The target is a DUF2703 domain-containing protein from a Deltaproteobacteria bacterium.

Target sequence: MRKILVEYLRLEKEGNTCSRCASSEDVVKRVVREFSEENPGVEIELKEIPLDEKRIGESNTLRINGKDIKEILKTGEEIKTLCVSGCDMIGGTMYCNSFVYKGKVVDSLPEEMLREALRLVIDKA

Starting nanobody, numbered sequentially: QVQLQESGGGLVQAGGSLRLSCAASGTTFSRNHFGWYRQAPGKERELVAGIETNGSTGYADSVKSRFTISRDNAKNTVYLQMNSLKPEDTAVYYCAAEDLDYGGTLYWGQGTQVTVSS

In silico complex, binder last:
Amino acid sequence: MRKILVEYLRLEKEGNTCSRCASSEDVVKRVVREFSEENPGVEIELKEIPLDEKRIGESNTLRINGKDIKEILKTGEEIKTLCVSGCDMIGGTMYCNSFVYKGKVVDSLPEEMLREALRLVIDKA
Amino acid sequence: QVQLQESGGGLVQAGGSLRLSCAASGTTFSRNHFGWYRQAPGKERELVAGIETNGSTGYADSVKSRFTISRDNAKNTVYLQMNSLKPEDTAVYYCAAEDLDYGGTLYWGQGTQVTVSS
Repeated sequence: MRKILVEYLRLEKEGNTCSRCASSEDVVKRVVREFSEENPGVEIELKEIPLDEKRIGESNTLRINGKDIKEILKTGEEIKTLCVSGCDMIGGTMYCNSFVYKGKVVDSLPEEMLREALRLVIDKA
Repeated sequence: QVQLQESGGGLVQAGGSLRLSCAASGTTFSRNHFGWYRQAPGKERELVAGIETNGSTGYADSVKSRFTISRDNAKNTVYLQMNSLKPEDTAVYYCAAEDLDYGGTLYWGQGTQVTVSS
């Protein structure tokens, strides 16, 4: 049984998160479930980690076995974009992490990006 | 290069309404976050309303329920509907675009004056 730890970090305030983080988290939950079913020799533990306002800069971060997905896929440097629903939550201007996939900046985690990263992790073992 | 052209500003009585428009060109419109900012004399520029590529919106507390941001992808235009205007809303209003195809670079319009008389 191969064990993989997936961590998703997002801002949480009063039980809410920003829209891109909610979308990313939905993708993470679904893909982790589906990938586990498709790969019976693999056990994935998912940790959904709430962040307070002090750790805003880490919101919308995905790690596999402690390594950020952008390092696994070698997609380049960190990109932050204006996070309007996060600004609404904290009463100020907020920039959240975005993902870079196939040369495009996207706010929410693409399903195929996570699947590719998980495949790379299990293939290297 | 992103080009932003604001229109719809002017003089209005307190309690009145205005609709600002921001026409965008030189970019893939659907790949931009947009925001309306305002700057009153002697104050710093502040975000009033924003809209993400996915349609998510957010508002400053001072304008919630009175202002509505929207986007029309077919017309490459962002709107700010301003209802129940107050003298405190008097400012130059700026459209801003954050273009995801250029790493989230923020581009600004020239601004349009909104003056609310008491």

All structures and outcomes here are computed predictions, with nothing measured in the lab.

## Step 1: G58N

The G58N variant should bind far less tightly than the parent sequence, which for now is the starting nanobody. Gly58 in CDR2 just brushes the target's Val84 and Asp88, and with Asn there the complex has no reliable placement. Glycine has no side chain, so it may be letting the two proteins approach closely.

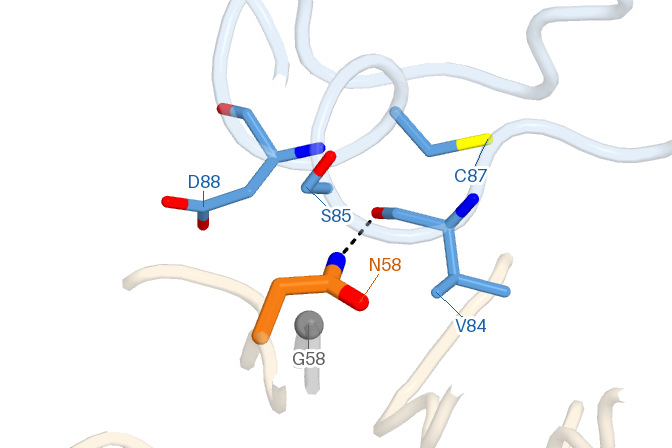
G58N near target Val84, Ser85, Cys87 and Asp88, with the old side chain gray, the new one orange and target residues blue. Here and below, any dashes link polar atoms that lie close in one sampled model; the discussion ignores those that don't recur across predictions.

## Step 2: N54H

Note that N54H is expected to weaken the complex severely. Asn54, also in CDR2, only grazes target Ser19, yet the His variant fails to dock convincingly. So slight a contact doesn't explain the loss, though the larger ring may be hard to accommodate.

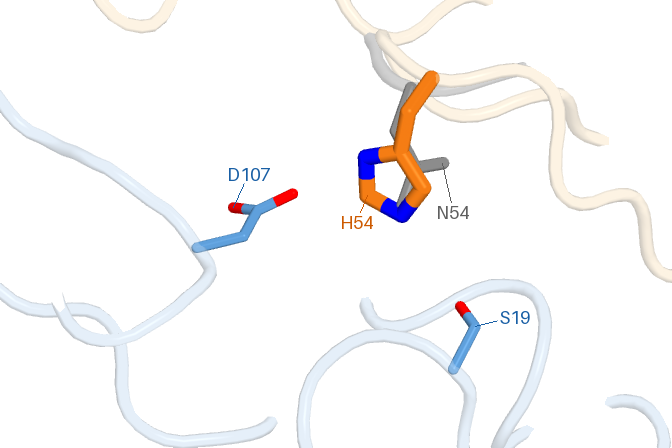
N54H beside target Ser19 and Asp107.

## Step 3: N54R/L100I

In the prediction, N54R/L100I looks like a much worse binder than the parent sequence. Leu100 in CDR3 rests against target Thr81 and Val105, and no dependable binding mode survives the two swaps. Arg adds length and charge at 54, while Ile moves the branch at 100 nearer the backbone. Either could be responsible.

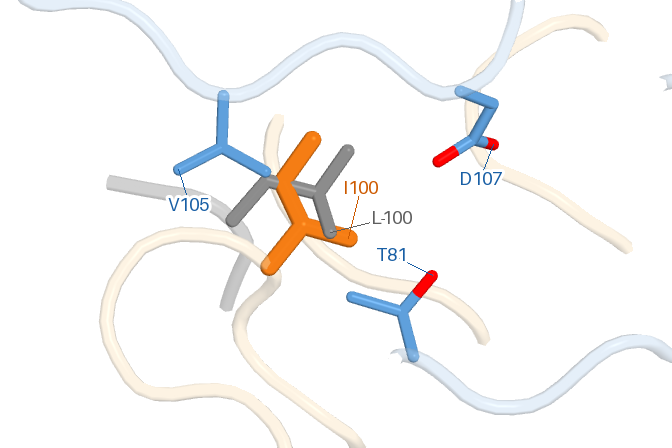
L100I with target Thr81, Val105 and Asp107.

## Step 4: E52F

The predicted outcome for E52F is a large loss. Glu52 in CDR2 lies against target Val84 and hydrogen-bonds to its backbone, though it also sits near the like-charged Asp107. The Phe variant cannot be placed with confidence. Phe removes that possible repulsion, but its bulk and inability to make the hydrogen bond probably matter more.

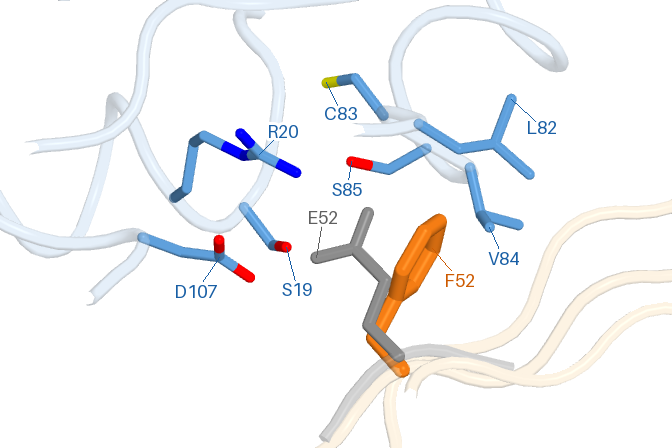
E52F laid onto the parent's pose, near target Ser19, Arg20, Leu82 to Ser85 and Asp107.

## Step 5: G103M

Once G103M is made, the modelled interaction is strengthened. Gly103 in CDR3 hardly reaches target Ile79, whereas Met packs against both Ile79 and Val105. A flexible, nonpolar side chain plausibly covers a hydrophobic patch that glycine leaves bare.

Elsewhere, the binder's His33 gains a hydrogen bond to the backbone of target Leu82, and its Leu47 settles against that same residue. G103M is carried into the parent sequence.

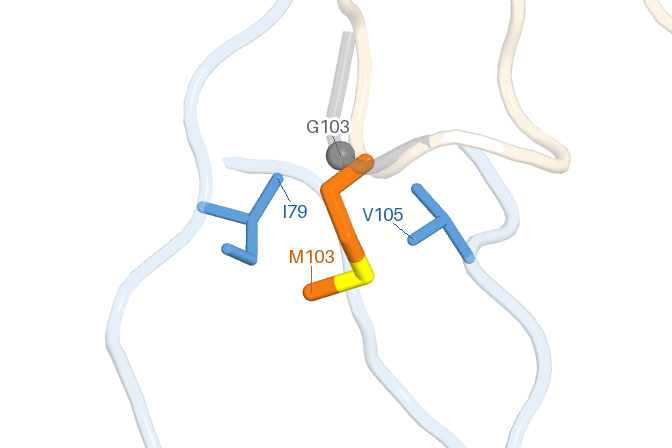
G103M with target Ile79 and Val105.

## Step 6: L100M

L100M makes predicted binding weaker. Met keeps Leu100's packing against target Thr81 and Val105 and even adds a backbone-to-backbone hydrogen bond with Val105, so the contacts don't account for the drop. Leucine's particular shape may simply fit better, and it stays.

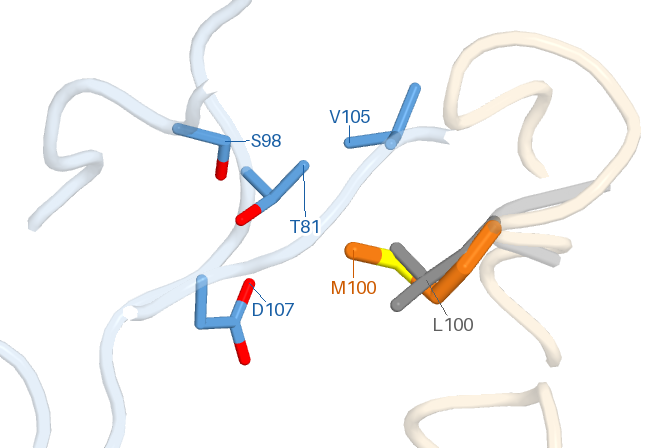
L100M near target Thr81, Ser98, Val105 and Asp107.

## Step 7: H33F

The H33F variant should bind much more weakly than the parent sequence. His33 in CDR1 hydrogen-bonds to target Asp107 and the Leu82 backbone, and with Phe the docking becomes uncertain. Phe retains a ring but lacks histidine's nitrogens, which suggests that the polar chemistry matters here.

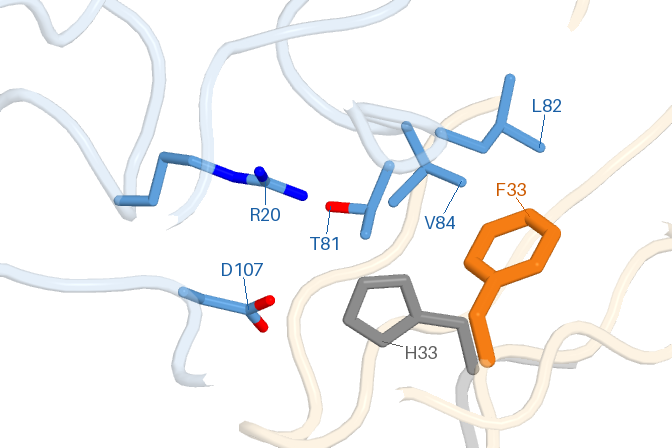
H33F among target Arg20, Thr81, Leu82, Val84 and Asp107.

## Step 8: S56W

S56W is expected to weaken the complex. Ser56 in CDR2 hydrogen-bonds to target Ser19, and Trp trades that bond for packing against Ser19, Val84 and Ser85. The binder's Asp101 also gains a salt bridge to target Lys104.

However, His33 loses its bond to the target's Leu82 backbone, and the binder's Tyr59 loses its backbone bond to target Asp88. The big ring seems to gain surface at the expense of the surrounding hydrogen bonds.

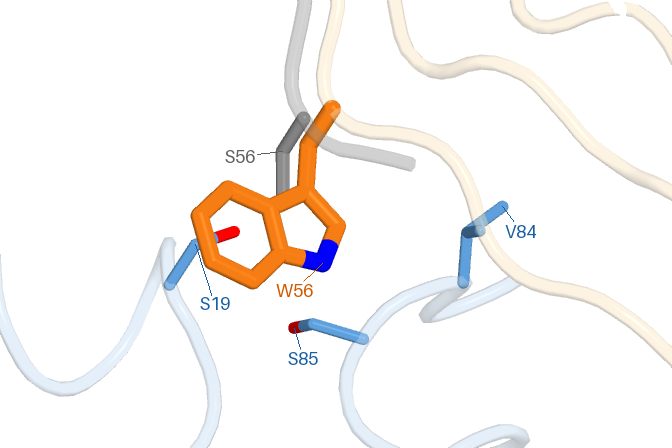
S56W with target Ser19, Val84 and Ser85.

## Step 9: R31M/H33M

As modelled, R31M/H33M looks like a far poorer binder, with no trustworthy pose. Arg31 in CDR1 hydrogen-bonds to the backbone of target Val105, while His33 bonds to Leu82 and Asp107. Methionine side chains can replace none of these bonds. The result agrees with H33F, although the two swaps can't be separated.

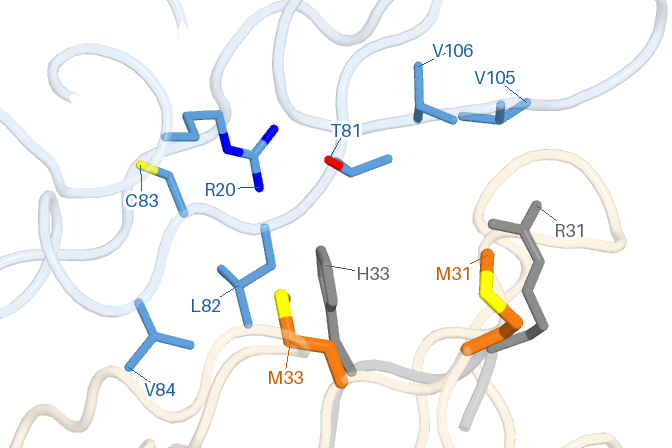
R31M/H33M near target Arg20, Thr81 to Val84, Val105 and Val106.

## Step 10: E98Q/L106E

Against the parent sequence, the computed outcome for E98Q/L106E is a gain. In CDR3, Glu98 packs against target Thr81 and Leu82 and bonds to the Leu82 backbone. Gln gives up the Leu82 packing, keeps the rest and adds a bond to the Lys80 backbone. An amide can both donate and accept hydrogen bonds, which may suit this strand better than a carboxylate.

Leu106, which has no lasting target contact, becomes a Glu that packs against target Tyr95 and hydrogen-bonds to it. Meanwhile, His33 switches from bonding with Leu82 to packing against it, and Leu47 stops packing there. Either swap could supply the benefit, and both join the parent sequence.

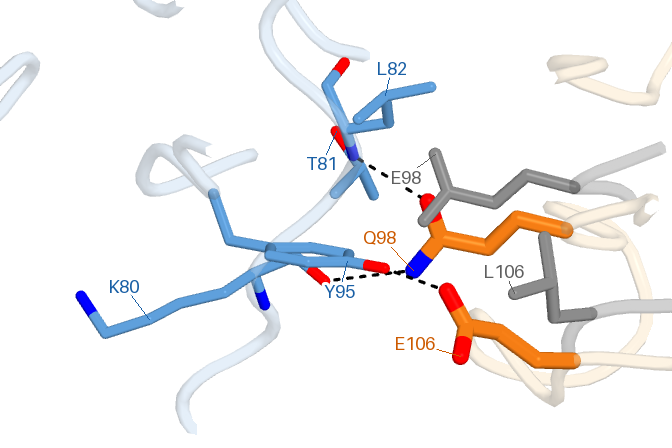
E98Q/L106E with target Lys80, Thr81, Leu82 and Tyr95.

## Step 11: L100W

With L100W in place, the predicted interaction is badly undermined. Leu100's snug contact with target Thr81 and Val105 gives way to a complex with no well-defined arrangement. Trp is probably too large, and since the similarly sized Met also loses ground, shape seems to count as well as volume.

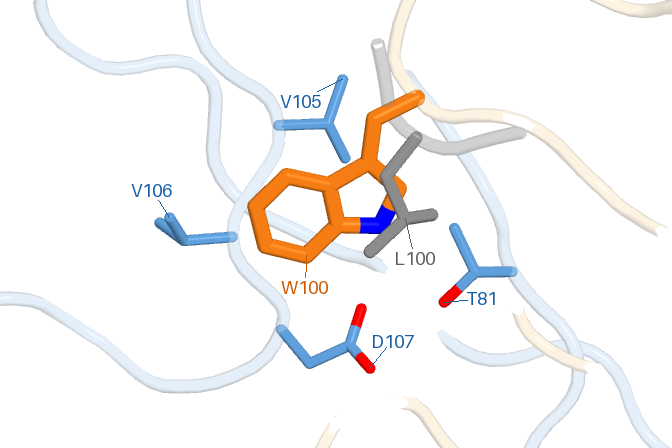
L100W laid onto the parent's pose, near target Thr81, Val105, Val106 and Asp107.

## Step 12: N54D/Y102R

N54D/Y102R makes computed binding stronger. In this parent, neither Asn54 nor Tyr102 in CDR3 touches the target consistently. Afterwards, Asp54 skims target Ser19 and Arg102 still makes no stable contact, so the contacts leave the gain unexplained. Longer-range electrostatics or loop shape might contribute. Both swaps are kept, with neither singled out.

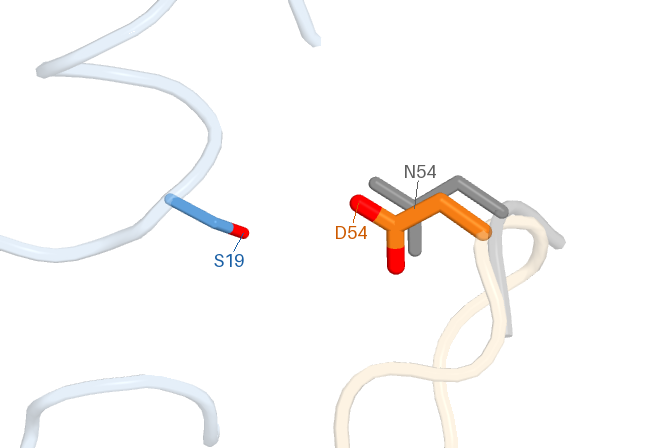
N54D beside target Ser19.

## Step 13: T57R/G58D

The T57R/G58D variant should bind less tightly than the parent sequence. Thr57 in CDR2 lightly touches target Val84 and Ser85, and Arg brushes only Val84. Where Gly58 merely grazes Val84, Asp presses against Val84 and Asp88.

That puts two negative charges together, and the binder's Asp61 also ends up near target Asp88. Repulsion could contribute, but neutral Asn at 58 fares badly too, so lack of room may be the shared problem. T57R's part is unknown.

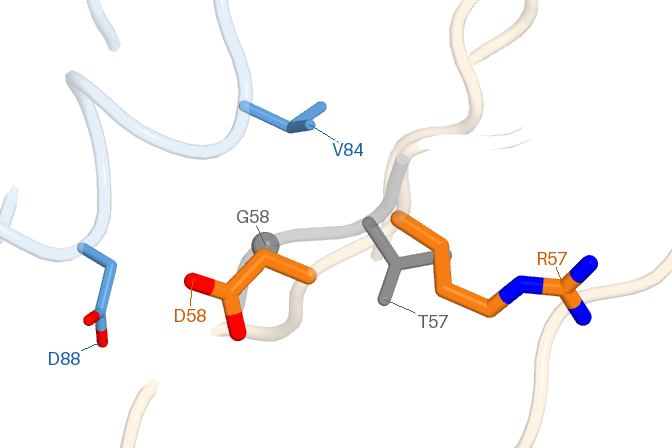
T57R/G58D with target Val84 and Asp88.

## Step 14: R31A/M103Y

Expect R31A/M103Y to give a weaker complex. Ala31 loses Arg's hydrogen bond to the target's Val105 backbone and has no steady contact in its place. The binder's Met103 now packs against target Ile79, Val100 and Val105. Tyr keeps Ile79 and Val105, drops Val100 and bonds to the backbone of the target's Gly103. The lost bond, the altered packing or both could be the cause.

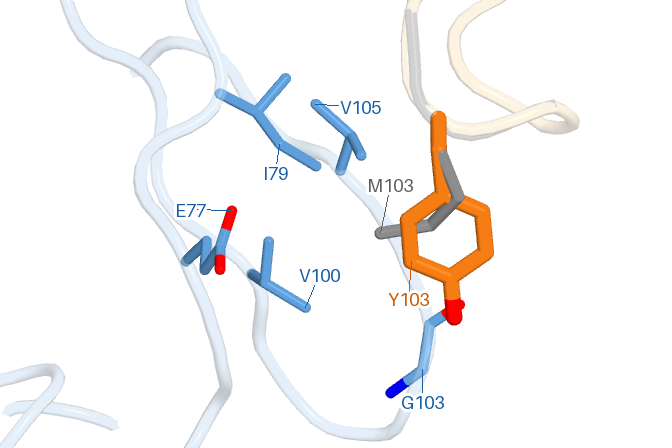
M103Y near target Glu77, Ile79, Val100, Gly103 and Val105.

## Step 15: G35D

The G35D variant looks like a much worse binder in the model. Gly35 in CDR1 scarcely touches target Leu82, while Asp packs against it, as does the binder's Leu47. At the same time, Leu100 stops packing against target Thr81, and Glu106 against target Tyr95. A charge beside a hydrophobic side chain is likely costly, and the added bulk may unseat CDR3.

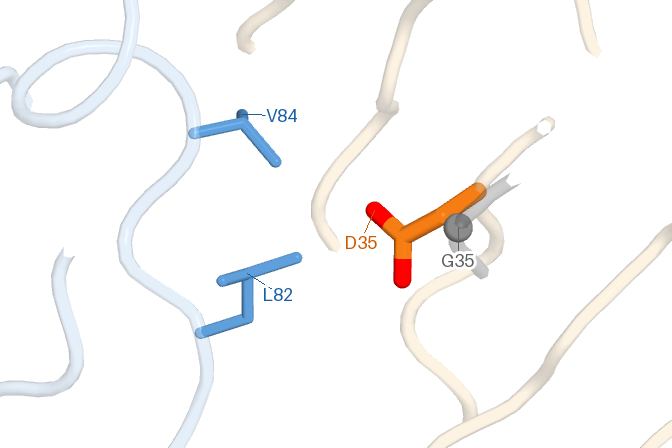
G35D with target Leu82 and Val84.

## What the predictions favor

The best design comes from step 12 and carries N54D/E98Q/Y102R/G103M/L106E. It is predicted to bind far better than the starting nanobody, with a confidently modelled interface.

Final sequence: QVQLQESGGGLVQAGGSLRLSCAASGTTFSRNHFGWYRQAPGKERELVAGIETDGSTGYADSVKSRFTISRDNAKNTVYLQMNSLKPEDTAVYYCAAQDLDRMGTEYWGQGTQVTVSS

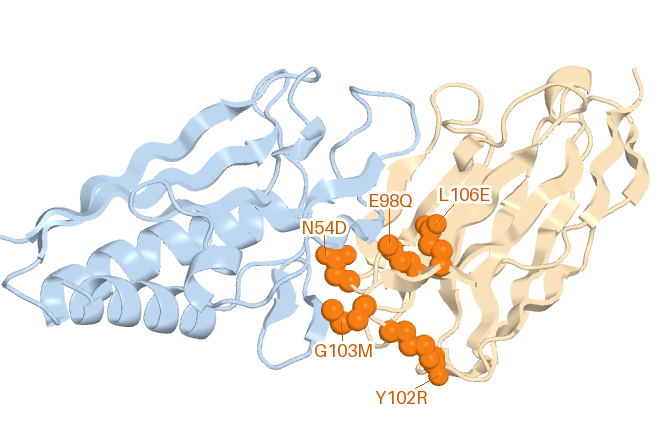
The final complex, with the target pale blue, the binder pale orange and side chains that differ from the start as orange spheres.

The predictions favor nonpolar side chains of the right shape over the target's strands: Leu100 on Thr81 and Val105, and Met103 on Ile79, Val100 and Val105. G103M is the only gain traced to a single swap.

Around these, they favor polar side chains, several of which reach the target's backbone. Arg31 bonds to target Val105, and Gln98 to Lys80 and Leu82. In the final model, Glu52 bonds to target Val84 and Ser85 and forms a salt bridge with Arg20. His33 bonds to the target's Asp107 and packs against Leu82, while Glu106 engages Tyr95. The framework helps too, with Tyr37 bonding to target Tyr95, Leu47 resting on Thr93 and Lys64 pairing with Asp88.

On the binder, the predictions favor keeping glycine at 35 and 58 and small polar residues at 54 and 56. They argue against nonpolar replacements at 33 or 52, large rings at 56 or 100, and probably more negative charge near target Asp88.